Side-chain substitutions in a minibinder for a DUF3240 protein

The target is a DUF3240 domain-containing protein from Prolixibacteraceae: MKFVIIQSAEAYHHELEQIFRDIKINSYSELPVDGFMESADGNSDISNWFGSSKNPYRYFISFTFLDEEKADELLARVKAFNEETEGVSPLSAFISAIEKFV

The starting design is a 90-residue minibinder: SGKGRYTFRLVAEEITLEVDAEIDPEDPEDMAQFIEDILDEHLSDAGPMMRKVAEHFAKAAREAETIQELMRVSGLALLLALYAAVMRAQ

Computed backbone of the complex, before any changes:
Amino acid sequence: MKFVIIQSAEAYHHELEQIFRDIKINSYSELPVDGFMESADGNSDISNWFGSSKNPYRYFISFTFLDEEKADELLARVKAFNEETEGVSPLSAFISAIEKFV
Amino acid sequence: SGKGRYTFRLVAEEITLEVDAEIDPEDPEDMAQFIEDILDEHLSDAGPMMRKVAEHFAKAAREAETIQELMRVSGLALLLALYAAVMRAQ
Repeated sequence: MKFVIIQSAEAYHHELEQIFRDIKINSYSELPVDGFMESADGNSDISNWFGSSKNPYRYFISFTFLDEEKADELLARVKAFNEETEGVSPLSAFISAIEKFV
Repeated sequence: SGKGRYTFRLVAEEITLEVDAEIDPEDPEDMAQFIEDILDEHLSDAGPMMRKVAEHFAKAAREAETIQELMRVSGLALLLALYAAVMRAQ
């Protein structure tokens, strides 16, 4: 079993939902987020992941537990979608193995 | 480059996670420590599963090959901390 976190830029959220439907992920939690970041030196080399106080970056974070086969399929679909999106990676996914807990 | 001062603010529903940090975002070890500190603060009560997830985030940050990978891992870790804060409020 895998714990899966997916972030989608607001503009591409519908496409993430289509990926979920296509691979039959029917249960997930989702949270809309406004992200803001300020840097004292104005460093623009750090992605605009968080936006600014005037222009927040808007996205969704989704969480689910998937078996390994669906988790691998999801990762493949996210990678393929990002590769088709000209130099932009609008989806980010992180997959963590889950072991029994004591 | 070198260390800079950053303020991150993430807002979901009525919960705000705000983190001030002095970090070098181009240094994977510095960012991994930043991630560990945030996740320890916000997920320390979440149990062994979430602590294992936190360890995986820190490892991923240390192994990042580009600043873009490093920022993606860091952003997702902050979002996990925000999620934990939202769940505690409910």

The site lies mostly on the target's beta strands. The binder's first strand pairs with the backbone from target Asp34 to Ala40, while its second and third helices cover a largely hydrophobic face that includes target Phe3, Ile5, Val33, Phe63 and Phe94. A target helix adds Trp49 and Phe50. None of these binders has been made or tested, so all structures and outcomes are computed.

The first trial is H56I, and the binder's predicted hold on the target loosens sharply. His56, in the binder's second helix, rests against target Phe94 and hydrogen-bonds to target Ser96. Isoleucine's side chain cannot make that bond, which may explain the loss, though the variant has no reliable bound structure to inspect.

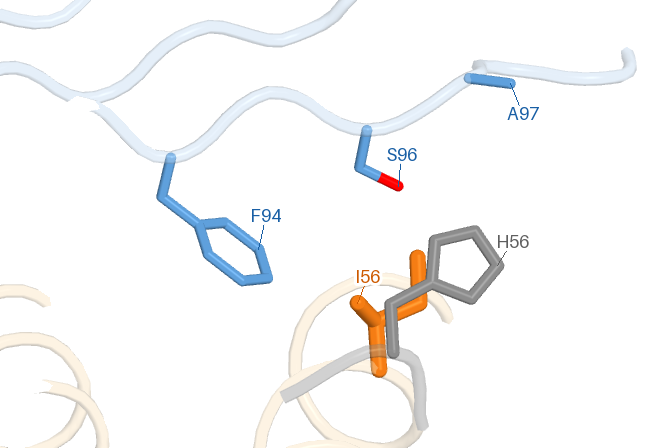
H56I beside target Phe94, Ser96 and Ala97, with the old side chain gray, the new one orange and target residues blue. These views use one predicted model apiece and draw its polar contacts as dashes; the discussion ignores those that don't recur across predictions.

For A12L, the model expects binding to fall steeply. Ala12, in the binder's first strand, touches target Leu31. With leucine there, the binder cannot be placed with confidence, so there are no new contacts to explain the drop.

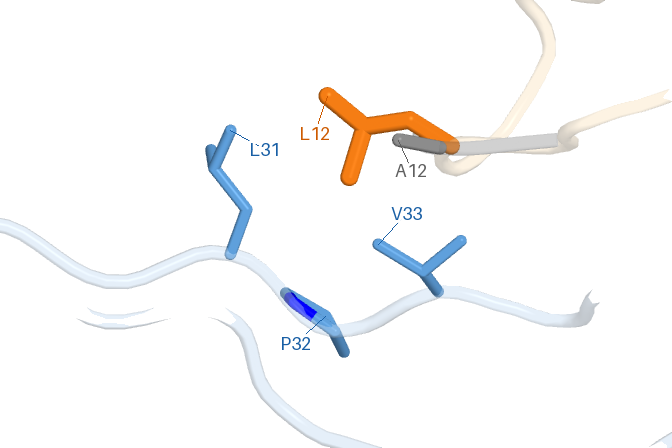
A12L near target Leu31, Pro32 and Val33.

The V11E variant is predicted to bind about as well as the starting design. Both residues make the same backbone hydrogen bond from the binder's first strand to target Asp34. Glutamate adds contact with target Phe36 but brings a negative charge near that aspartate, and the effects may cancel.

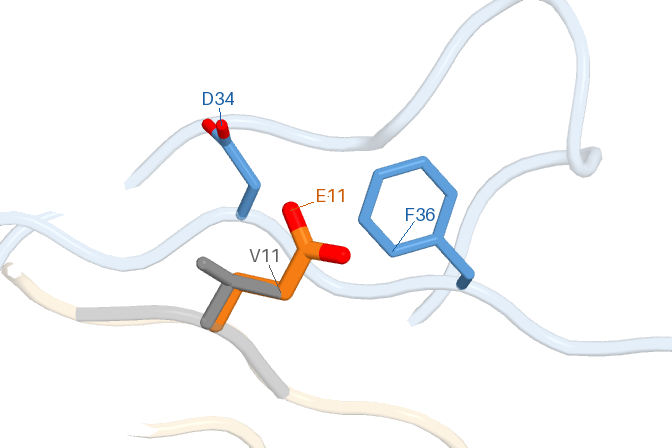
V11E with target Asp34 and Phe36.

F57M is predicted to enhance affinity, and it becomes the best design so far. In the binder's second helix, Phe57 touches target Ile5 and Phe94, whereas methionine keeps only Phe94. Meanwhile binder Leu10 gains contact with target Val33, and binder Val53 with target Ser96. The more flexible side chain may let the surrounding interface settle.

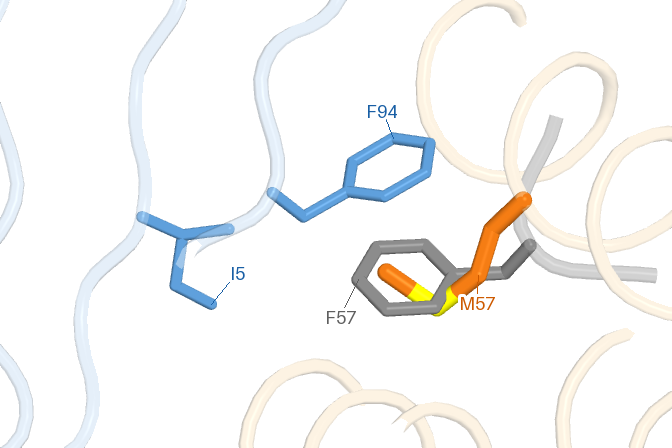
F57M with target Ile5 and Phe94.

Under F8I, computed affinity holds steady. Isoleucine in the binder's first strand meets the same target residues as phenylalanine: Met37, Trp49 and Phe50. This hydrophobic patch apparently does not require an aromatic partner. The binder keeps Phe8.

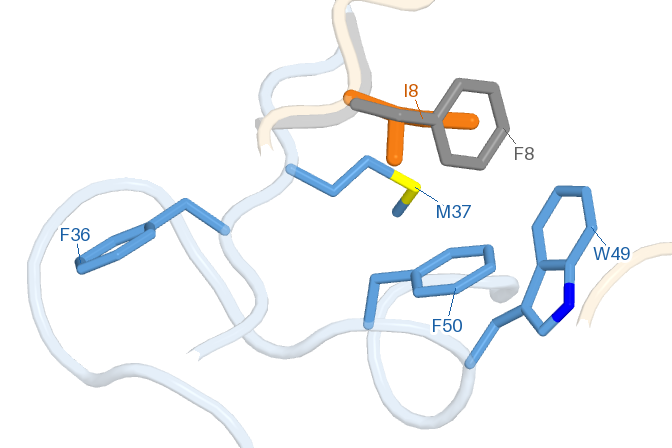
F8I near target Met37, Trp49 and Phe50.

With L82N, the modelled grip on the target becomes far weaker. Leu82, in the binder's third helix, lies against target Val33. Asparagine's polar amide is probably a poor match for that nonpolar neighbor, although the variant yields no trustworthy complex.

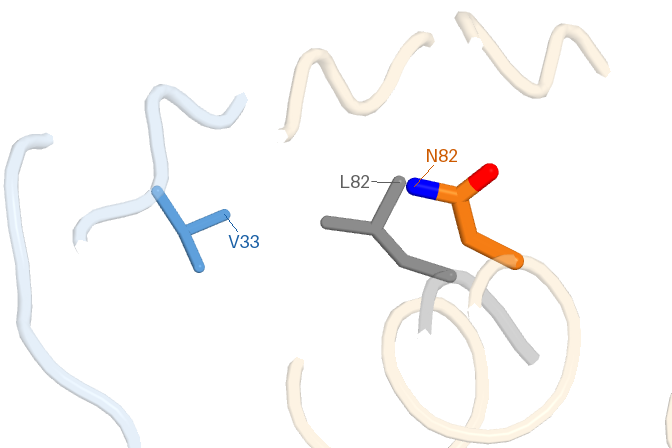
L82N beside target Val33.

For Y6R, the model expects binding to fall. Tyr6, in the binder's first strand, contacts target Ser39, Ser44 and Ile46 and hydrogen-bonds to Ser44. Arginine touches only target Met37 and Ser39, and binder Ala60 also loses target Phe94. The ring seems better suited to the target's loop than a flexible, charged chain.

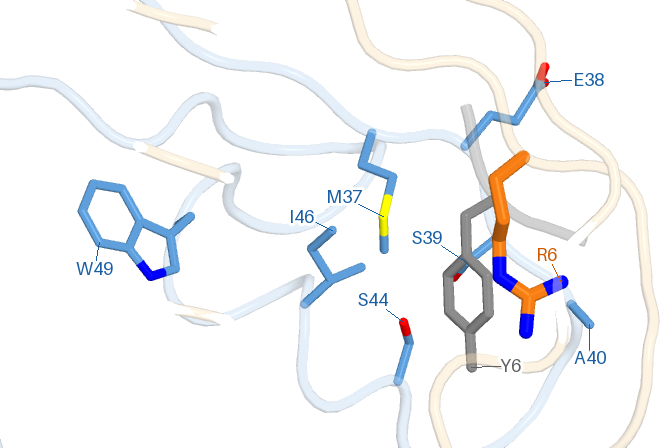
Y6R among target Met37, Ser39, Ser44 and Ile46.

The V53T variant is expected to bind more weakly than the best design so far. Threonine keeps valine's contacts from the binder's second helix to target Phe3 and Ser96, but binder Met49 loses target Ile98 and binder Leu80 loses target Ile5. Since the shape barely changes, the likely cost is a hydroxyl in mostly nonpolar surroundings.

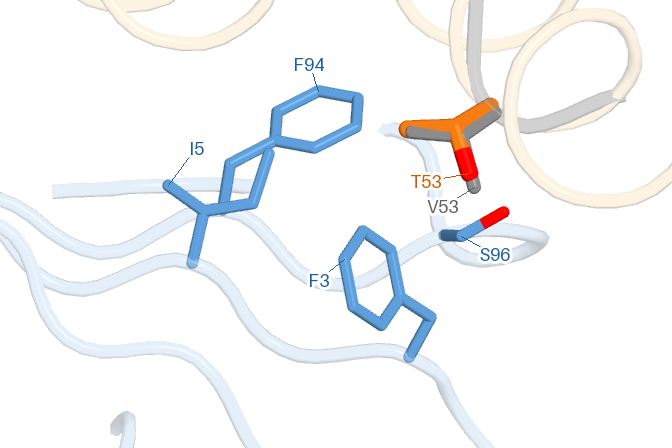
V53T with target Phe3, Ile5, Phe94 and Ser96.

L82M is predicted to reduce affinity greatly. Binder Leu82 sits against target Val33, while the methionine variant has no dependable placement. Methionine is hydrophobic, yet it fares badly just as asparagine does, which suggests that leucine's branched shape matters here.

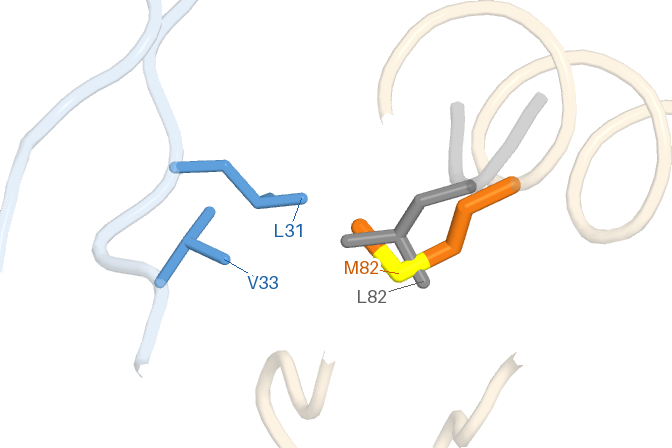
L82M near target Leu31 and Val33.

Under A12Y, predicted affinity stays about level, and the binder keeps alanine. Tyrosine retains the contact with target Leu31 and reaches target Pro32, while binder Glu13 loses its own contact with Leu31. Since this large ring is tolerated, size alone cannot explain the result for leucine.

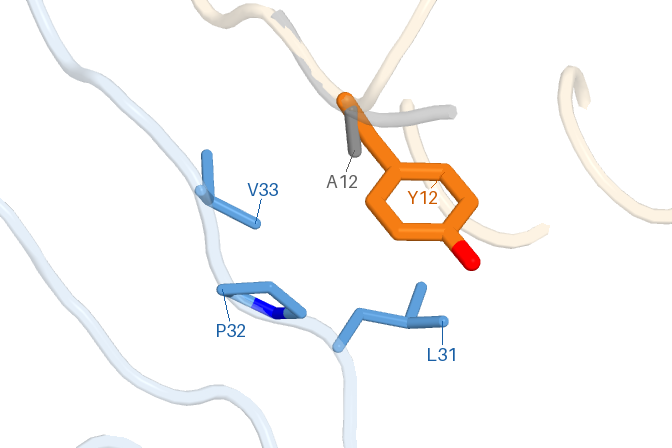
A12Y near target Leu31, Pro32 and Val33.

With L79D, the predicted hold tightens, and the substitution is carried forward alongside F57M. Leu79, in the binder's third helix, touches target Gln7, Val33 and Ile61. Aspartate hydrogen-bonds to target Gln7 and Tyr59 and rests against Tyr59 and Ile61. Placing a charge on a hydrophobic face is often costly, but here an amide and a hydroxyl can donate hydrogen bonds to it, which plausibly accounts for the gain.

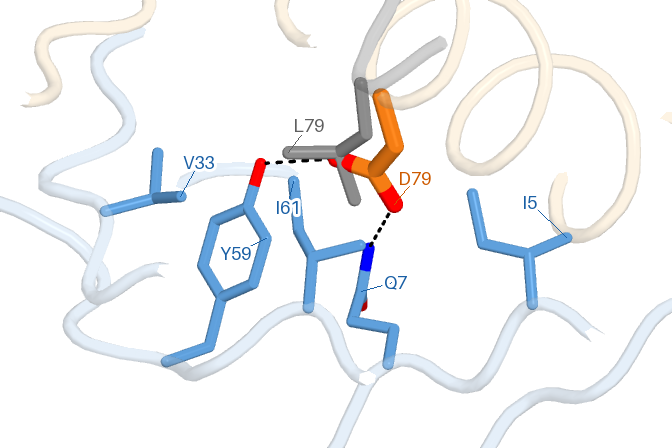
L79D among target Gln7, Val33, Tyr59 and Ile61.

For L80M, the model expects binding to drop. Leu80, in the binder's third helix, now only grazes target Phe3 and Ile5, and methionine brushes Ile5 alone. Such faint contacts do little to explain the result.

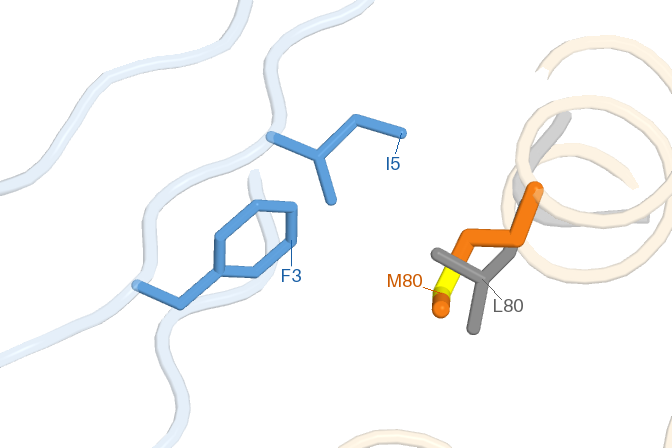
L80M with target Phe3 and Ile5.

The K3A variant is predicted to bind on par with the best design so far. Neither lysine nor alanine in this binder loop makes lasting contact with the target, which fits the lack of effect. Lysine stays.

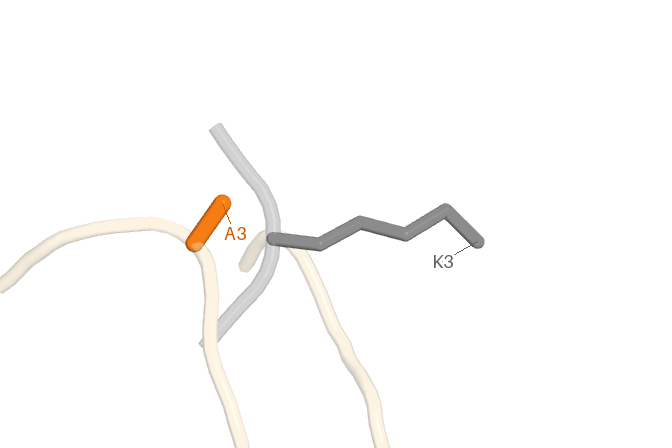
K3A, with no target residue close enough to draw.

F8W comes out as neutral for predicted affinity and is not kept. Tryptophan again meets target Met37, Trp49 and Phe50, though binder Tyr6 loses target Met37 and binder Leu10 loses target Val33. Together with F8I, this suggests a position that accepts hydrophobic side chains of quite different sizes.

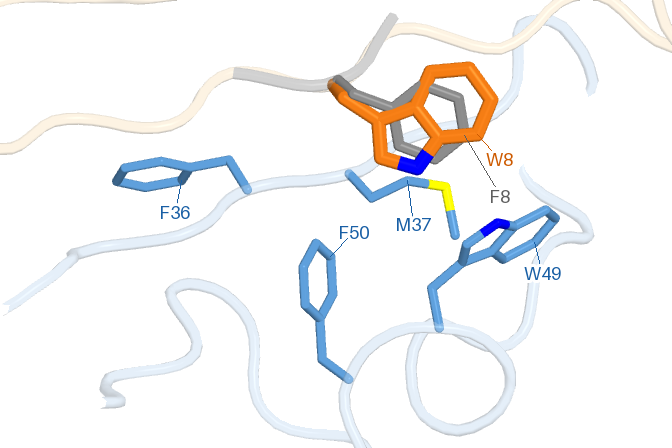
F8W near target Met37, Trp49 and Phe50.

Under V53L, computed affinity goes down. Leucine keeps valine's contact with target Phe3 but loses target Ser96. Elsewhere, binder His56 loses a hydrogen bond to the backbone of target Ala97, and contacts from binder Phe8 to target Phe50 and binder Met49 to target Ile98 disappear. Leucine's different shape may shift the second helix.

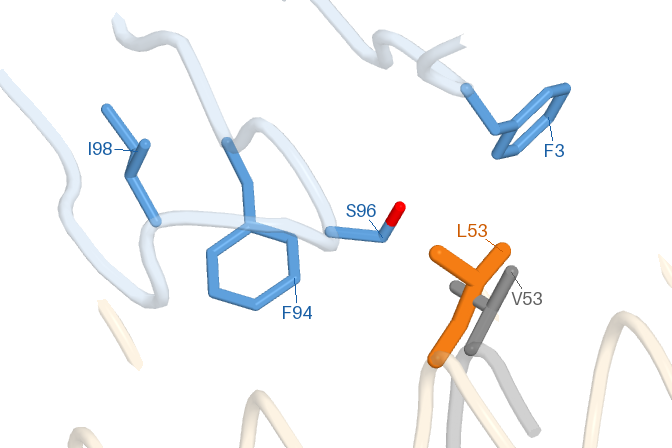
V53L with target Phe3, Phe94, Ser96 and Ile98.

With V53I, the modelled hold is essentially unchanged, so valine remains. Isoleucine keeps target Phe3 and Ser96 and picks up target Ile98 as binder Met49 lets go of it. Valine and isoleucine are both nonpolar and branched at the beta carbon. Threonine and leucine each have only one of those traits, so the position seems to want both.

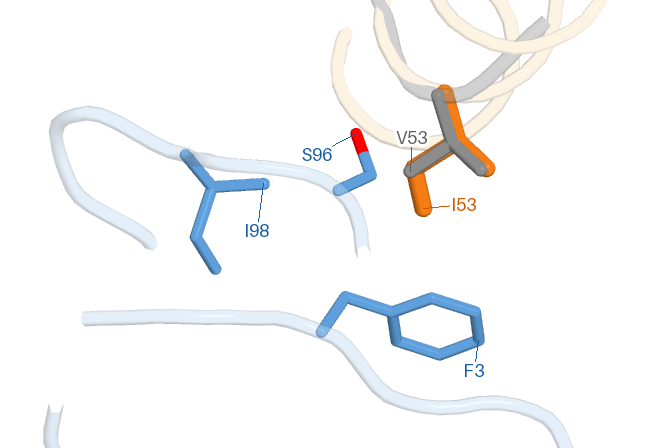
V53I with target Phe3, Ser96 and Ile98.

For K52E, the model expects binding to hold. Lys52, in the binder's second helix, only skims target Ser96 and Ala97. Glutamate touches target Ile98 and hydrogen-bonds to the backbone of target Glu99, but repulsion between the two acids may offset those gains. The substitution is not kept.

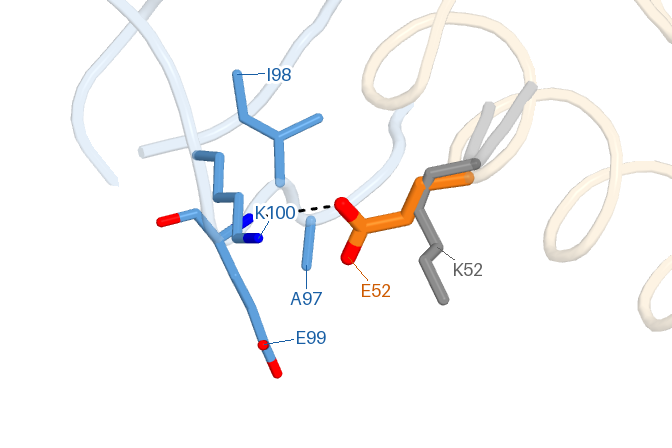
K52E near target Ala97, Ile98, Glu99 and Lys100.

The Y83I variant is predicted to bind more strongly than the best design so far, and replaces it. Tyr83, in the binder's third helix, contacts only target Phe63, while isoleucine also reaches target Ile5 and Ile61. Binder Val86 gains contact with target Leu31 as binder Ala12 loses it. A compact, wholly nonpolar side chain probably nests better among these hydrophobic residues.

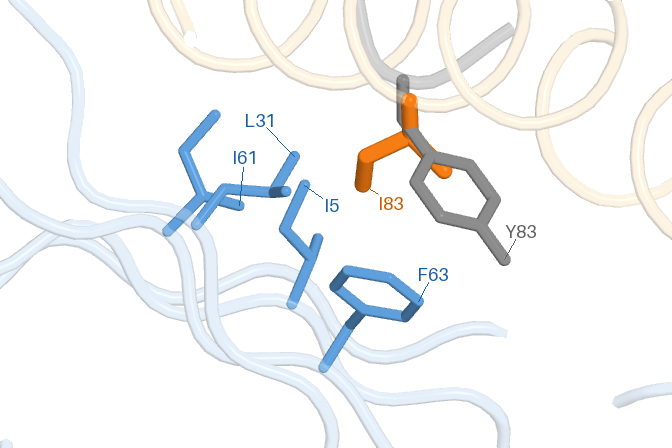
Y83I among target Ile5, Leu31, Ile61 and Phe63.

The best design overall combines F57M, L79D and Y83I, and is predicted to bind far better than the start: SGKGRYTFRLVAEEITLEVDAEIDPEDPEDMAQFIEDILDEHLSDAGPMMRKVAEHMAKAAREAETIQELMRVSGLALDLALIAAVMRAQ

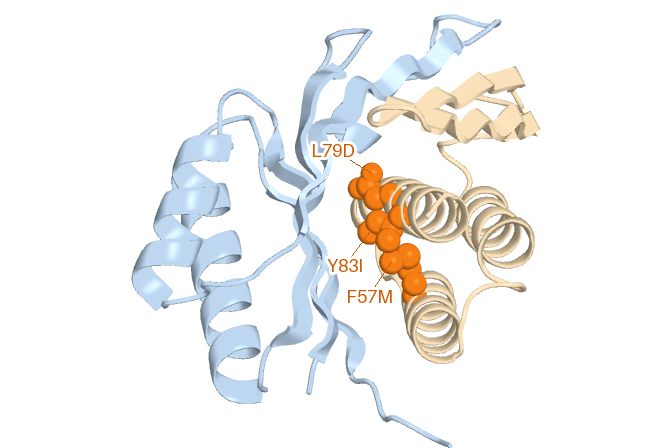
The final complex, with the target pale blue, the binder pale orange and the side chains from F57M, L79D and Y83I as orange spheres.

For this target, the predictions favor a binder strand whose positions 5, 7, 9 and 11 pair with the backbone of target Ala40, Glu38, Phe36 and Asp34. On that strand, they prefer tyrosine to arginine at position 6 and accept phenylalanine, isoleucine or tryptophan at position 8, facing target Trp49 and Phe50.

In the binder's second helix, they favor valine or isoleucine at 53 against target Phe3, histidine at 56 bonding to target Ser96 and Ala97, and methionine at 57 against target Phe94. In the third helix, they favor aspartate at 79 for target Gln7 and Tyr59, leucine at 80 and 82, and isoleucine at 83 for target Ile5, Ile61 and Phe63.

The predictions argue most strongly against isoleucine at binder position 56, leucine at 12, and asparagine or methionine at 82. Glutamates placed near target Asp34 or Glu99 bring no predicted benefit despite their added contacts. The favored binder covers the hydrophobic face with closely fitting side chains and puts polar groups where the target offers hydrogen-bond partners.